# Side-chain swaps in an antibody Fv modelled against a Streptomyces helix-turn-helix protein

The target is a helix-turn-helix domain-containing protein from Streptomyces.

Target sequence: MMSTEETLRLTVAALMQLTRERQPDVAAAIGLTQPQLSRRQSGKSAWTLTDCDRLAAHWGMPTLDLLAGPTHAAGCLPAARRPTTGTQTAMPLAPPAPAPPAPPTAPPAPAE

Starting Fv, numbered sequentially along each chain: VH: EVKLLESGGGLVQPGGSQKLSCAASGFTISDYLMSWVRQAPGKGLEWIGEITSTDGSTNYTPSLKDKFIISRDNAKNTLYLQMSKVRSEDTALYYCARVAGNAMQYWGQGTTLTVSS VL: DIVMTQAAFSNPVTLGTSASISCRSSKSLTLSNGGAFLYWYLQKPGQSPQLLIYQGSYRFSGVPDRFSSSGSGTDFTLRISRVEAEDVGVYYCAQGYNIRRTFGGGTKLEIK

A model of the two together, with the target as the first chain:
């Protein structure tokens, strides 16, 4: 049986993988430095309730859904944020002139 | 249906205080991160700050942090913006918004604060 | 604070043609997944702002696919294909880096 915080660390890792975000990206989104986020994910520091609220807001779900485990939280992720290795024809492909960041497979528009 | 309705604006003397309200319906306000944004007449949007869902921590634009206090009353499902020492520069339309993805996704209609000289 | 810069006006456009609105940030907003800490809002005459695009390129729920955003680093463009009368208003770009939000000054789109 895993603690709530151990479960949250798995959830954060799962959502980062689904959205193709890395630790510096998530840290910036929630007002942490990358080392602060790394220490939370390694267990050297605790995730705070403020952190949970900001993580949940970042991924577009209520905090209780974020805390309910990786499978549940992944199901709450807006469809636009999920991997789109299939067909997301609604996402524009307007290439910038030169040298943009590598284009991701963009998620589809959010479902009901 | 998600709705946000601001109120409490009106005419205020310079140096005075005012408290704005944002009544939420269609959702529980303490489940979501909430924000205040203002728009001076003929000007653009200015983010004031936000309050987190679970522990109610606040964060503000640094130049505004000593002027504004964001709070909420969960029993009334209402967000507040308390202002002190208002100046003519604080004349604006004040919006509340529900936040996700670091974006203001649902906005109220706004309430106008006018600071007379 | 991160400064967001927009021109105050776009050239008036003919209905059914394309429009482009530029935004520049004082700091790189790029995410590792090819997105950005960049957001677009529309404020129609007499209305509250509404979200169009979040995290650089994702359309918010209900936003037509004729709206798209591109760019990287510090230079971003909102493109509106086949402009309609309802697209009239002021377009704001915004950044969401480290919780802080700052908005561009807004660009007014007019139909000729």
């Amino acid at each position: 049986m895993m603690s709530t915080e151990e479960t949250l660390r798995l959830t954060v890792a799962a959502l980062m993988q689904l959205t193709r975000e890395r630790q510096p990206d998530v840290a910036a989104a929630i007002g942490l430095t990358q080392p602060q986020l790394s220490r939370r994910q390694s267990g050297k520091s605790a995730w705070t309730l403020t952190d949970c609220d900001r993580l949940a807001a970042h991924w577009g779900m209520p905090t209780l859904d974020l805390l309910a485990g990786p499978t549940h939280a992944a199901g709450c992720l807006p469809a636009a944020r999920r991997p789109t290795t299939g067909t997301q024809t609604a996402m524009p492909l307007a290439p910038p002139a030169p040298a943009p960041p590598a284009p991701p497979t963009a998620p589809p528009a959010p479902a009901e | 249906e998600v709705k946000l309705l601001e109120s409490g604006g009106g005419l205020v003397q310079p140096g005075g205080s005012q408290k704005l309200s944002c009544a939420a319906s269609g959702f529980t306000i303490s489940d979501y991160l909430m924000s205040w944004v203002r728009q001076a007449p003929g000007k653009g949007l200015e983010w004031i700050g936000e309050i987190t869902s679970t522990d109610g921590s606040t964060n503000y634009t640094p130049s505004l942090k000593d002027k504004f206090i964001i709070s909420r009353d969960n029993a009334k499902n209402t967000l507040y913006l308390q202002m002190s020492k208002v100046r003519s520069e604080d004349t604006a339309l004040y919006y509340c918004a529900r936040v996700a993805g670091n974006a203001m996704q649902y906005w109220g209609q706004g309430t106008t604060l006018t600071v007379s000289s | 604070d991160i400064v967001m810069t927009q021109a105050a006006f776009s050239n008036p456009v003919t209905l059914g043609t394309s429009a482009s609105i530029s935004c520049r940030s004082s700091k790189s907003l790029t995410l590792s997944n090819g997105g950005a800490f960049l957001y677009w809002y529309l404020q129609k005459p007499g209305q509250s702002p509404q979200l169009l695009i979040y995290q650089g390129s994702y359309r918010f729920s209900g936003v037509p696919d004729r709206f798209s955003s591109s760019g990287s680093g510090t230079d971003f463009t909102l493109r509106i294909s086949r402009v309609e009368a309802e697209d009239v208003g002021v377009y704001y770009c915004a950044q969401g880096y480290n919780i802080r939000r700052t908005f561009g000054g807004g660009t007014k789109l007019e139909i000729k």

All structures and outcomes here are computed, not measured, and real binding may differ.

## Round 1: heavy-chain L33I

Swapping heavy-chain L33I, in CDR-H1, lowers predicted affinity. The leucine rests against A57 on a target helix, whereas the isoleucine variant cannot be placed on the target with confidence. The two side chains are equally large and nonpolar, so shape is the likely cause: isoleucine branches closer to the backbone and may fit this surface less well. The starting design remains the incumbent.

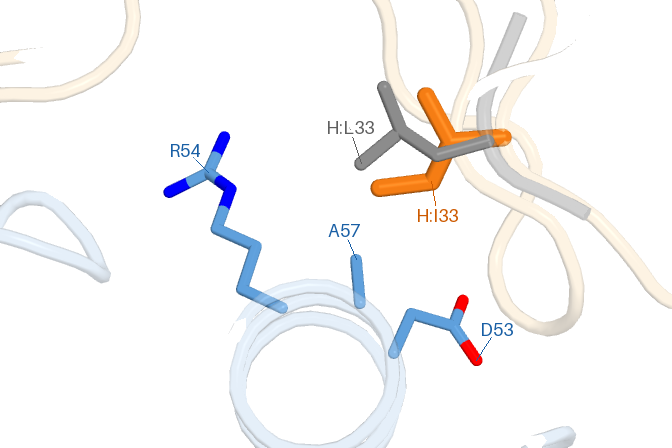
Heavy-chain L33I near target D53, R54 and A57, with the old side chain in gray, the new one in orange and target residues in blue. In every panel, a dashed line is a polar contact in that particular model; only those that persist from model to model count as bonds in the text.

## Round 2: light-chain F37L

With light-chain F37L, in CDR-L1, the Fv is predicted to bind more tightly. Both phenylalanine and leucine lie against the target's helical A28 and A29, although the Fv settles into an adjusted position after the swap. Because the partners are unchanged, the contacts alone do not explain the gain. A smaller, more flexible side chain may sit more comfortably on the alanine methyl groups than a rigid ring does. This variant becomes the incumbent.

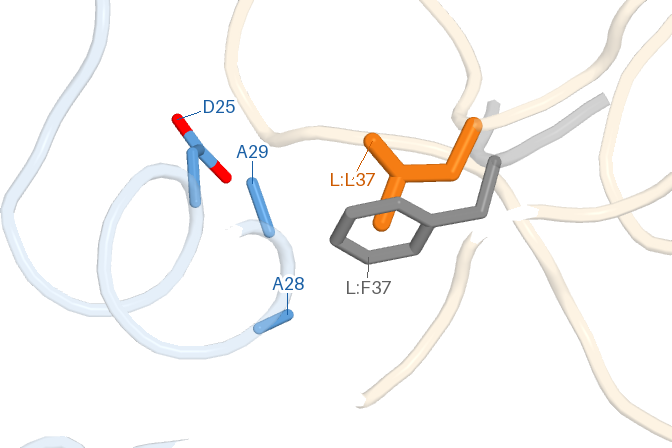
Light-chain F37L beside target D25, A28 and A29.

## Round 3: heavy-chain T52K and light-chain Y58A

Heavy-chain T52K and light-chain Y58A together give much lower predicted affinity. In the incumbent, T52 in CDR-H2 nestles against target D53 and hydrogen-bonds to it, while Y58 in CDR-L2 covers target A80 and R81. The variant yields no reliable binding geometry. Lysine complements aspartate in charge but may be too long to replace a close hydroxyl contact, and alanine gives up the aromatic surface. Either loss could be responsible, and neither swap is kept.

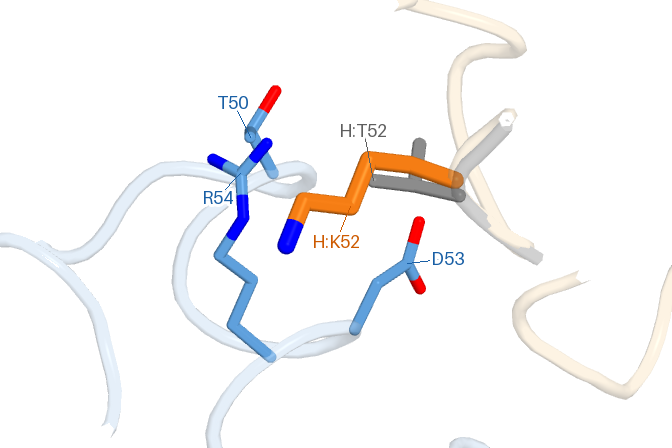
Heavy-chain T52K, overlaid on the earlier design's pose, with target T50, D53 and R54.

## Round 4: heavy-chain N59Y

Predicted affinity is essentially unchanged by heavy-chain N59Y, in CDR-H2. Asparagine only grazes target R54, and the larger tyrosine does no more. Elsewhere, heavy-chain L33 picks up a contact with target D53, with no evident benefit. Position 59 appears to lie at the rim of the interface, where a ring is tolerated but adds little. The incumbent stands.

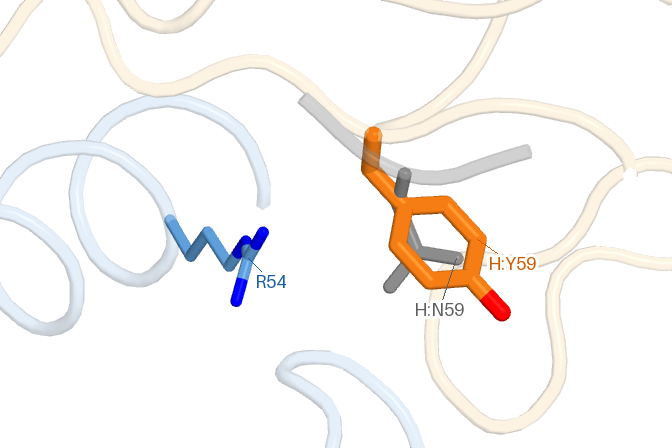
Heavy-chain N59Y next to target R54.

## Round 5: heavy-chain T54D

The heavy-chain T54D variant, altered in CDR-H2, is predicted to bind far more weakly. Threonine takes part in both side-chain and backbone hydrogen bonding with target D53, and with aspartate in its place the modelled complex becomes uncertain. The swap probably does double harm, removing a hydroxyl donor and setting a negative charge beside the target's carboxylate. T54 is retained.

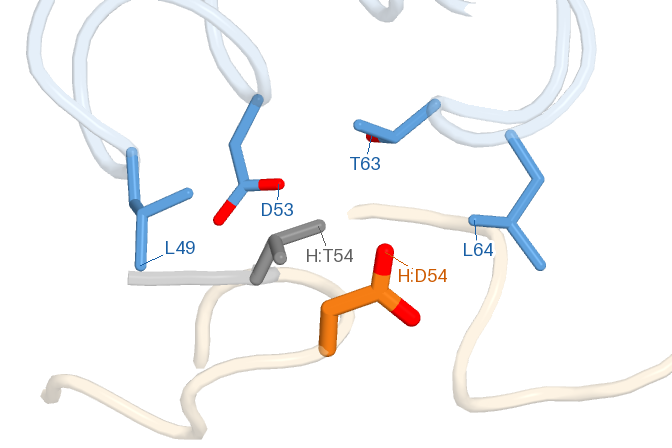
Heavy-chain T54D among target L49, D53, T63 and L64.

## Round 6: light-chain N33L/G35R

Light-chain N33L/G35R, both in CDR-L1, sharply reduces predicted affinity. N33 hydrogen-bonds to the backbone of target T19 and leans on target R20; leucine, with no polar group, preserves only the R20 contact. G35 merely brushes target P92. Arginine there takes over the bond to T19 but brings its positive charge close to target R81.

The Fv also moves. Heavy-chain N102 loses contact with target H58, and light-chain L37 and N98 both let go of target A28. Charge repulsion and the disturbed fit plausibly outweigh the replacement hydrogen bond, though the effects of the two swaps cannot be separated. Both are discarded.

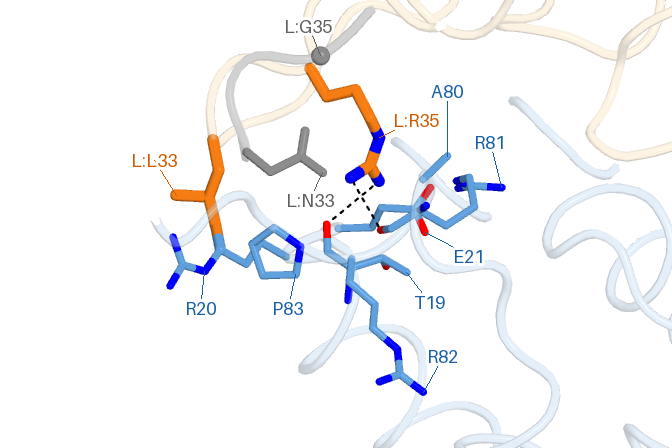
Light-chain N33L/G35R near target T19, R20 and R81, with the old binder overlaid on the new pose.

## Round 7: heavy-chain S53Y and light-chain G34N

Combining heavy-chain S53Y with light-chain G34N makes predicted binding much weaker. S53, in CDR-H2, hydrogen-bonds to target D53 and T63, while G34, in CDR-L1, skims target P92, L93 and A94. No dependable pose emerges for the variant. Tyrosine carries its hydroxyl much farther from the backbone than serine and probably cannot serve the same partners. Replacing the glycine may also strain its loop, so the cause stays unresolved. The incumbent is unchanged.

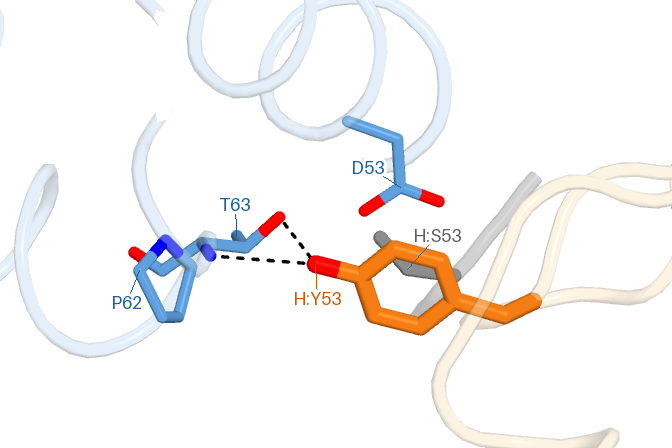
Heavy-chain S53Y with target D53, P62 and T63.

## Round 8: light-chain G56N

Light-chain G56N, in CDR-L2, leaves predicted affinity about where it was. Neither glycine nor asparagine makes a persistent contact with the target. The Fv repositions and heavy-chain N102 loses a hydrogen bond to target H58, which suggests that this bond is dispensable or that its loss is offset. The swap is not carried forward.

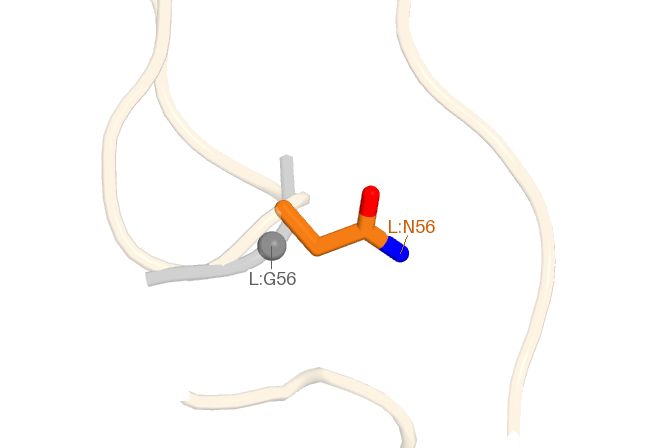
Light-chain G56N, with the old binder overlaid on the new pose and no target residue near enough to draw.

## Round 9: light-chain L31H/G35S

Predicted affinity falls steeply with light-chain L31H/G35S, in CDR-L1. In the incumbent, L31 sits against the target's helical D25, and G35 lies just within reach of target P92. The variant has no well-defined placement. Histidine substitutes a flat, polar ring for an aliphatic contact, and serine may restrict a turn that relies on glycine. G35 is also replaced in round 6, but never alone, so its importance remains a conjecture. Neither swap is adopted.

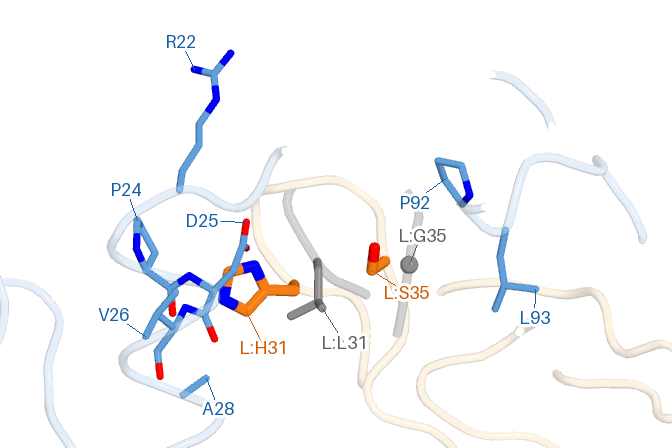
Light-chain L31H/G35S, overlaid on the earlier design's pose, near target R22, D25, A28 and P92.

## Round 10: heavy-chain S53D

On its own, heavy-chain S53D in CDR-H2 is predicted to weaken binding greatly. The serine's hydrogen bonds to target D53 and T63 disappear, and the Fv adopts another binding mode, in which the new aspartate bonds to target T85. Repulsion from target D53 is a likely cause. Taken with round 7, this suggests that the position needs a side chain that is both small and able to donate a hydrogen bond. Serine stays.

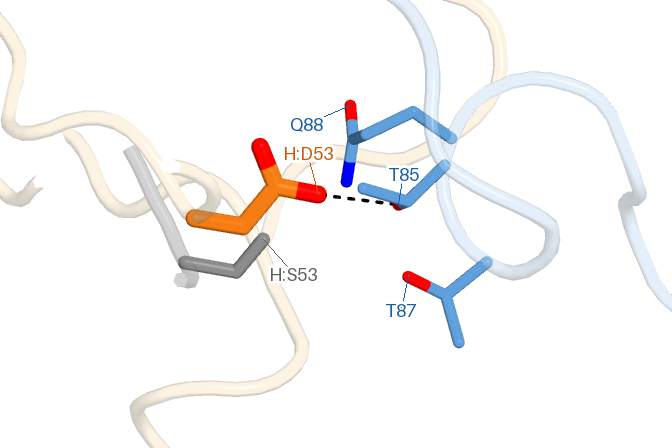
Heavy-chain S53D near target T85, T87 and Q88, with the old binder overlaid on the new pose.

## Round 11: light-chain Y58K/Y97F

For light-chain Y58K/Y97F, predicted affinity is far lower. Y58 in CDR-L2 lies across target A80 and R81, and Y97 in CDR-L3 touches target A28; the variant cannot be docked with any certainty. Phenylalanine removes only a hydroxyl, whereas lysine removes a ring and puts a positive charge near target R81. Loss of the Y58 ring, shared with round 3, is the more plausible cause, although neither round isolates it. The incumbent holds.

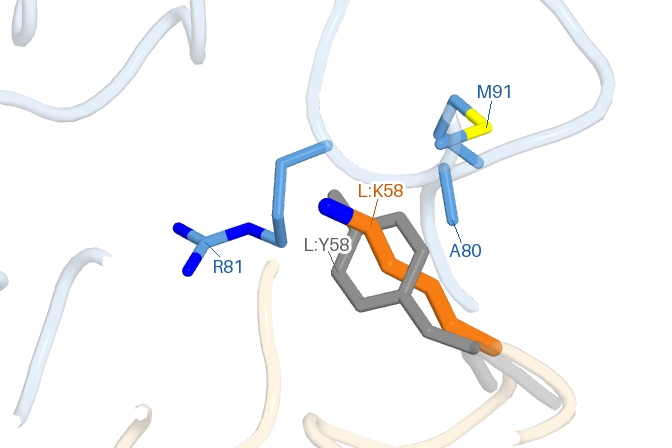
Light-chain Y58K, overlaid on the earlier design's pose, with target A80, R81 and M91.

## Round 12: heavy-chain D55S/G101L

The Fv carrying heavy-chain D55S/G101L is predicted to bind more tightly. In CDR-H2, serine preserves the aspartate's contacts with target L49 and T50 and its backbone hydrogen bond to target D53. It also adds a side-chain bond to that carboxylate, replacing a like charge with a donor. In CDR-H3, leucine keeps the glycine's main-chain bond to target A57 and extends to the target's loop residues G60 and P78.

As the Fv resettles, heavy-chain L33 meets target D53 and heavy-chain T54 meets target L49. Heavy-chain S53 gives up its backbone bond to target D53, and heavy-chain S57 its bond to target T50. Charge relief and added nonpolar contact could each contribute, and both swaps enter the incumbent.

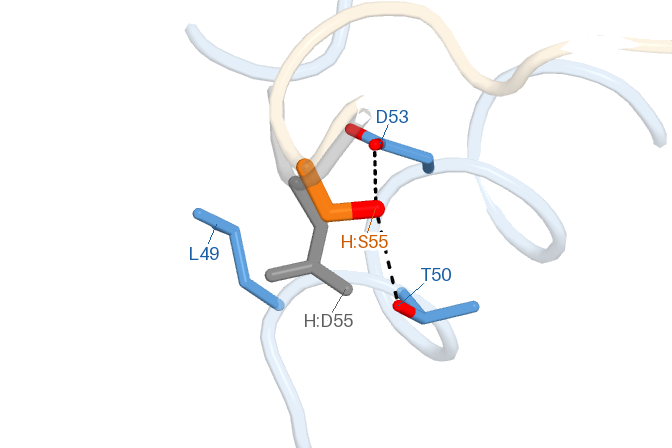
Heavy-chain D55S beside target L49, T50 and D53.

## Round 13: light-chain Y97R/N98G

Predicted affinity is higher with light-chain Y97R/N98G, in CDR-L3. Arginine lies against target A28 as tyrosine did, and glycine maintains the asparagine's main-chain hydrogen bond to the same residue, a bond that needs no side chain. Light-chain I99 loses its contact with target I30. These contacts do not account for the improvement, and neither swap can be credited alone. The pair is carried forward.

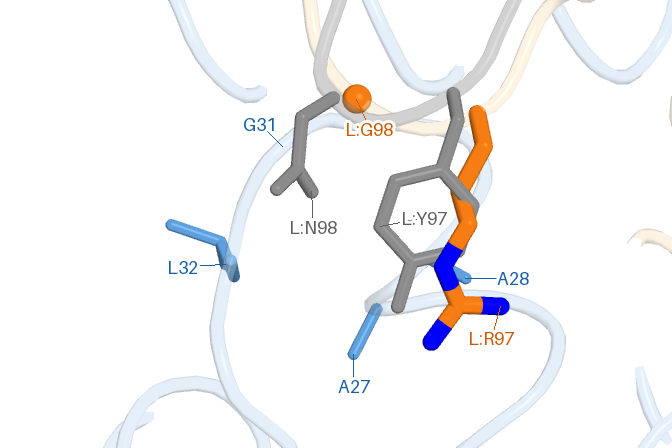
Light-chain Y97R/N98G near target A27, A28, G31 and L32.

## Round 14: heavy-chain L33N and light-chain G56V

Heavy-chain L33N paired with light-chain G56V produces a large drop in predicted affinity. In CDR-H1, leucine's contact with target A57 gives way to an asparagine that hardly reaches target D53 or A57. In CDR-L2, glycine has a marginal contact with target M91, and valine has no lasting one. The Fv is displaced, and light-chain Q55 loses its bond to the backbone of target H58 and its packing against target R81.

Rounds 1 and 8 make heavy-chain position 33 the likelier source, since it may need both the shape and the nonpolar character of leucine. The branched valine could still contribute. The incumbent is retained.

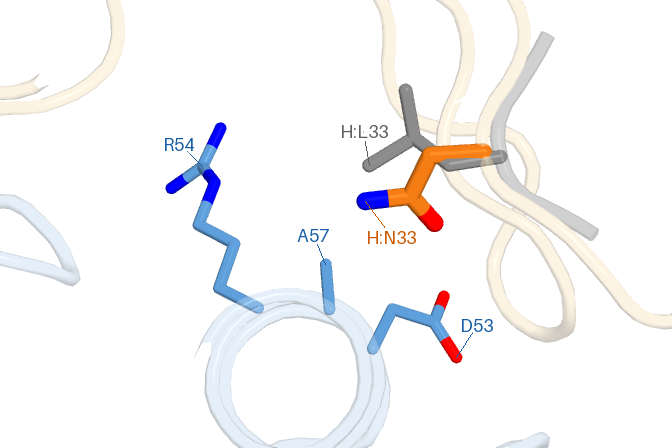
Heavy-chain L33N with target D53, R54 and A57.

## Final design

The best design is the incumbent from round 13, carrying heavy-chain D55S/G101L and light-chain F37L/Y97R/N98G. It is predicted to bind far more tightly than the starting Fv, and its interface is modelled with confidence.

Final sequence: VH: EVKLLESGGGLVQPGGSQKLSCAASGFTISDYLMSWVRQAPGKGLEWIGEITSTSGSTNYTPSLKDKFIISRDNAKNTLYLQMSKVRSEDTALYYCARVALNAMQYWGQGTTLTVSS VL: DIVMTQAAFSNPVTLGTSASISCRSSKSLTLSNGGALLYWYLQKPGQSPQLLIYQGSYRFSGVPDRFSSSGSGTDFTLRISRVEAEDVGVYYCAQGRGIRRTFGGGTKLEIK

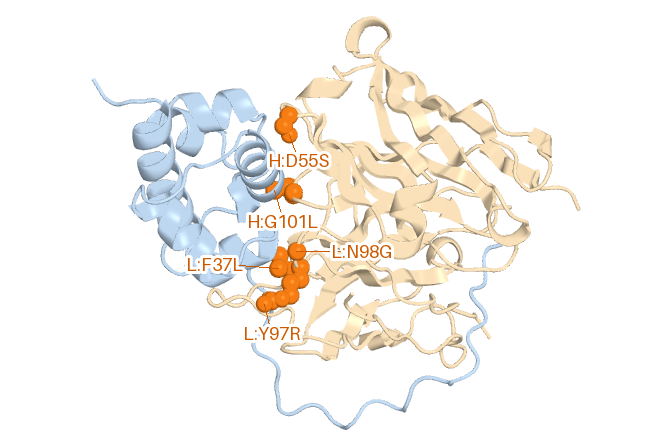
The whole final complex, with the target in pale blue, the binder in pale orange and side chains that differ from the start as orange spheres.

## What the predictions favor

Target D53 is the polar center of the interface. The predictions favor small hydroxyl side chains around it, at heavy-chain T52, S53, T54 and S55, which between them also engage target L49, T50 and T63. Aspartate is disfavored at heavy-chain 53 and 54, and long or bulky replacements at 52 and 53 fare poorly in the pairs tested.

The target's alanines appear to suit leucine: heavy-chain L33 against A57, and light-chain L37 against A28 and A29. Heavy-chain L101 and light-chain G98 supply main-chain bonds to target A57 and A28, respectively. The preferred combinations also include the reach of L101 to target G60 and an arginine at light-chain 97.

On the light chain, the predictions support keeping L31 and S32 at target D25, the N33 amide at the backbone of target T19, and Q55 and the Y58 ring at target R81, although none is tested alone. New positive charge near target R81 is probably best avoided, as is replacing the CDR-L1 glycines. The single swaps at peripheral heavy-chain 59 and light-chain 56 offer no predicted gain.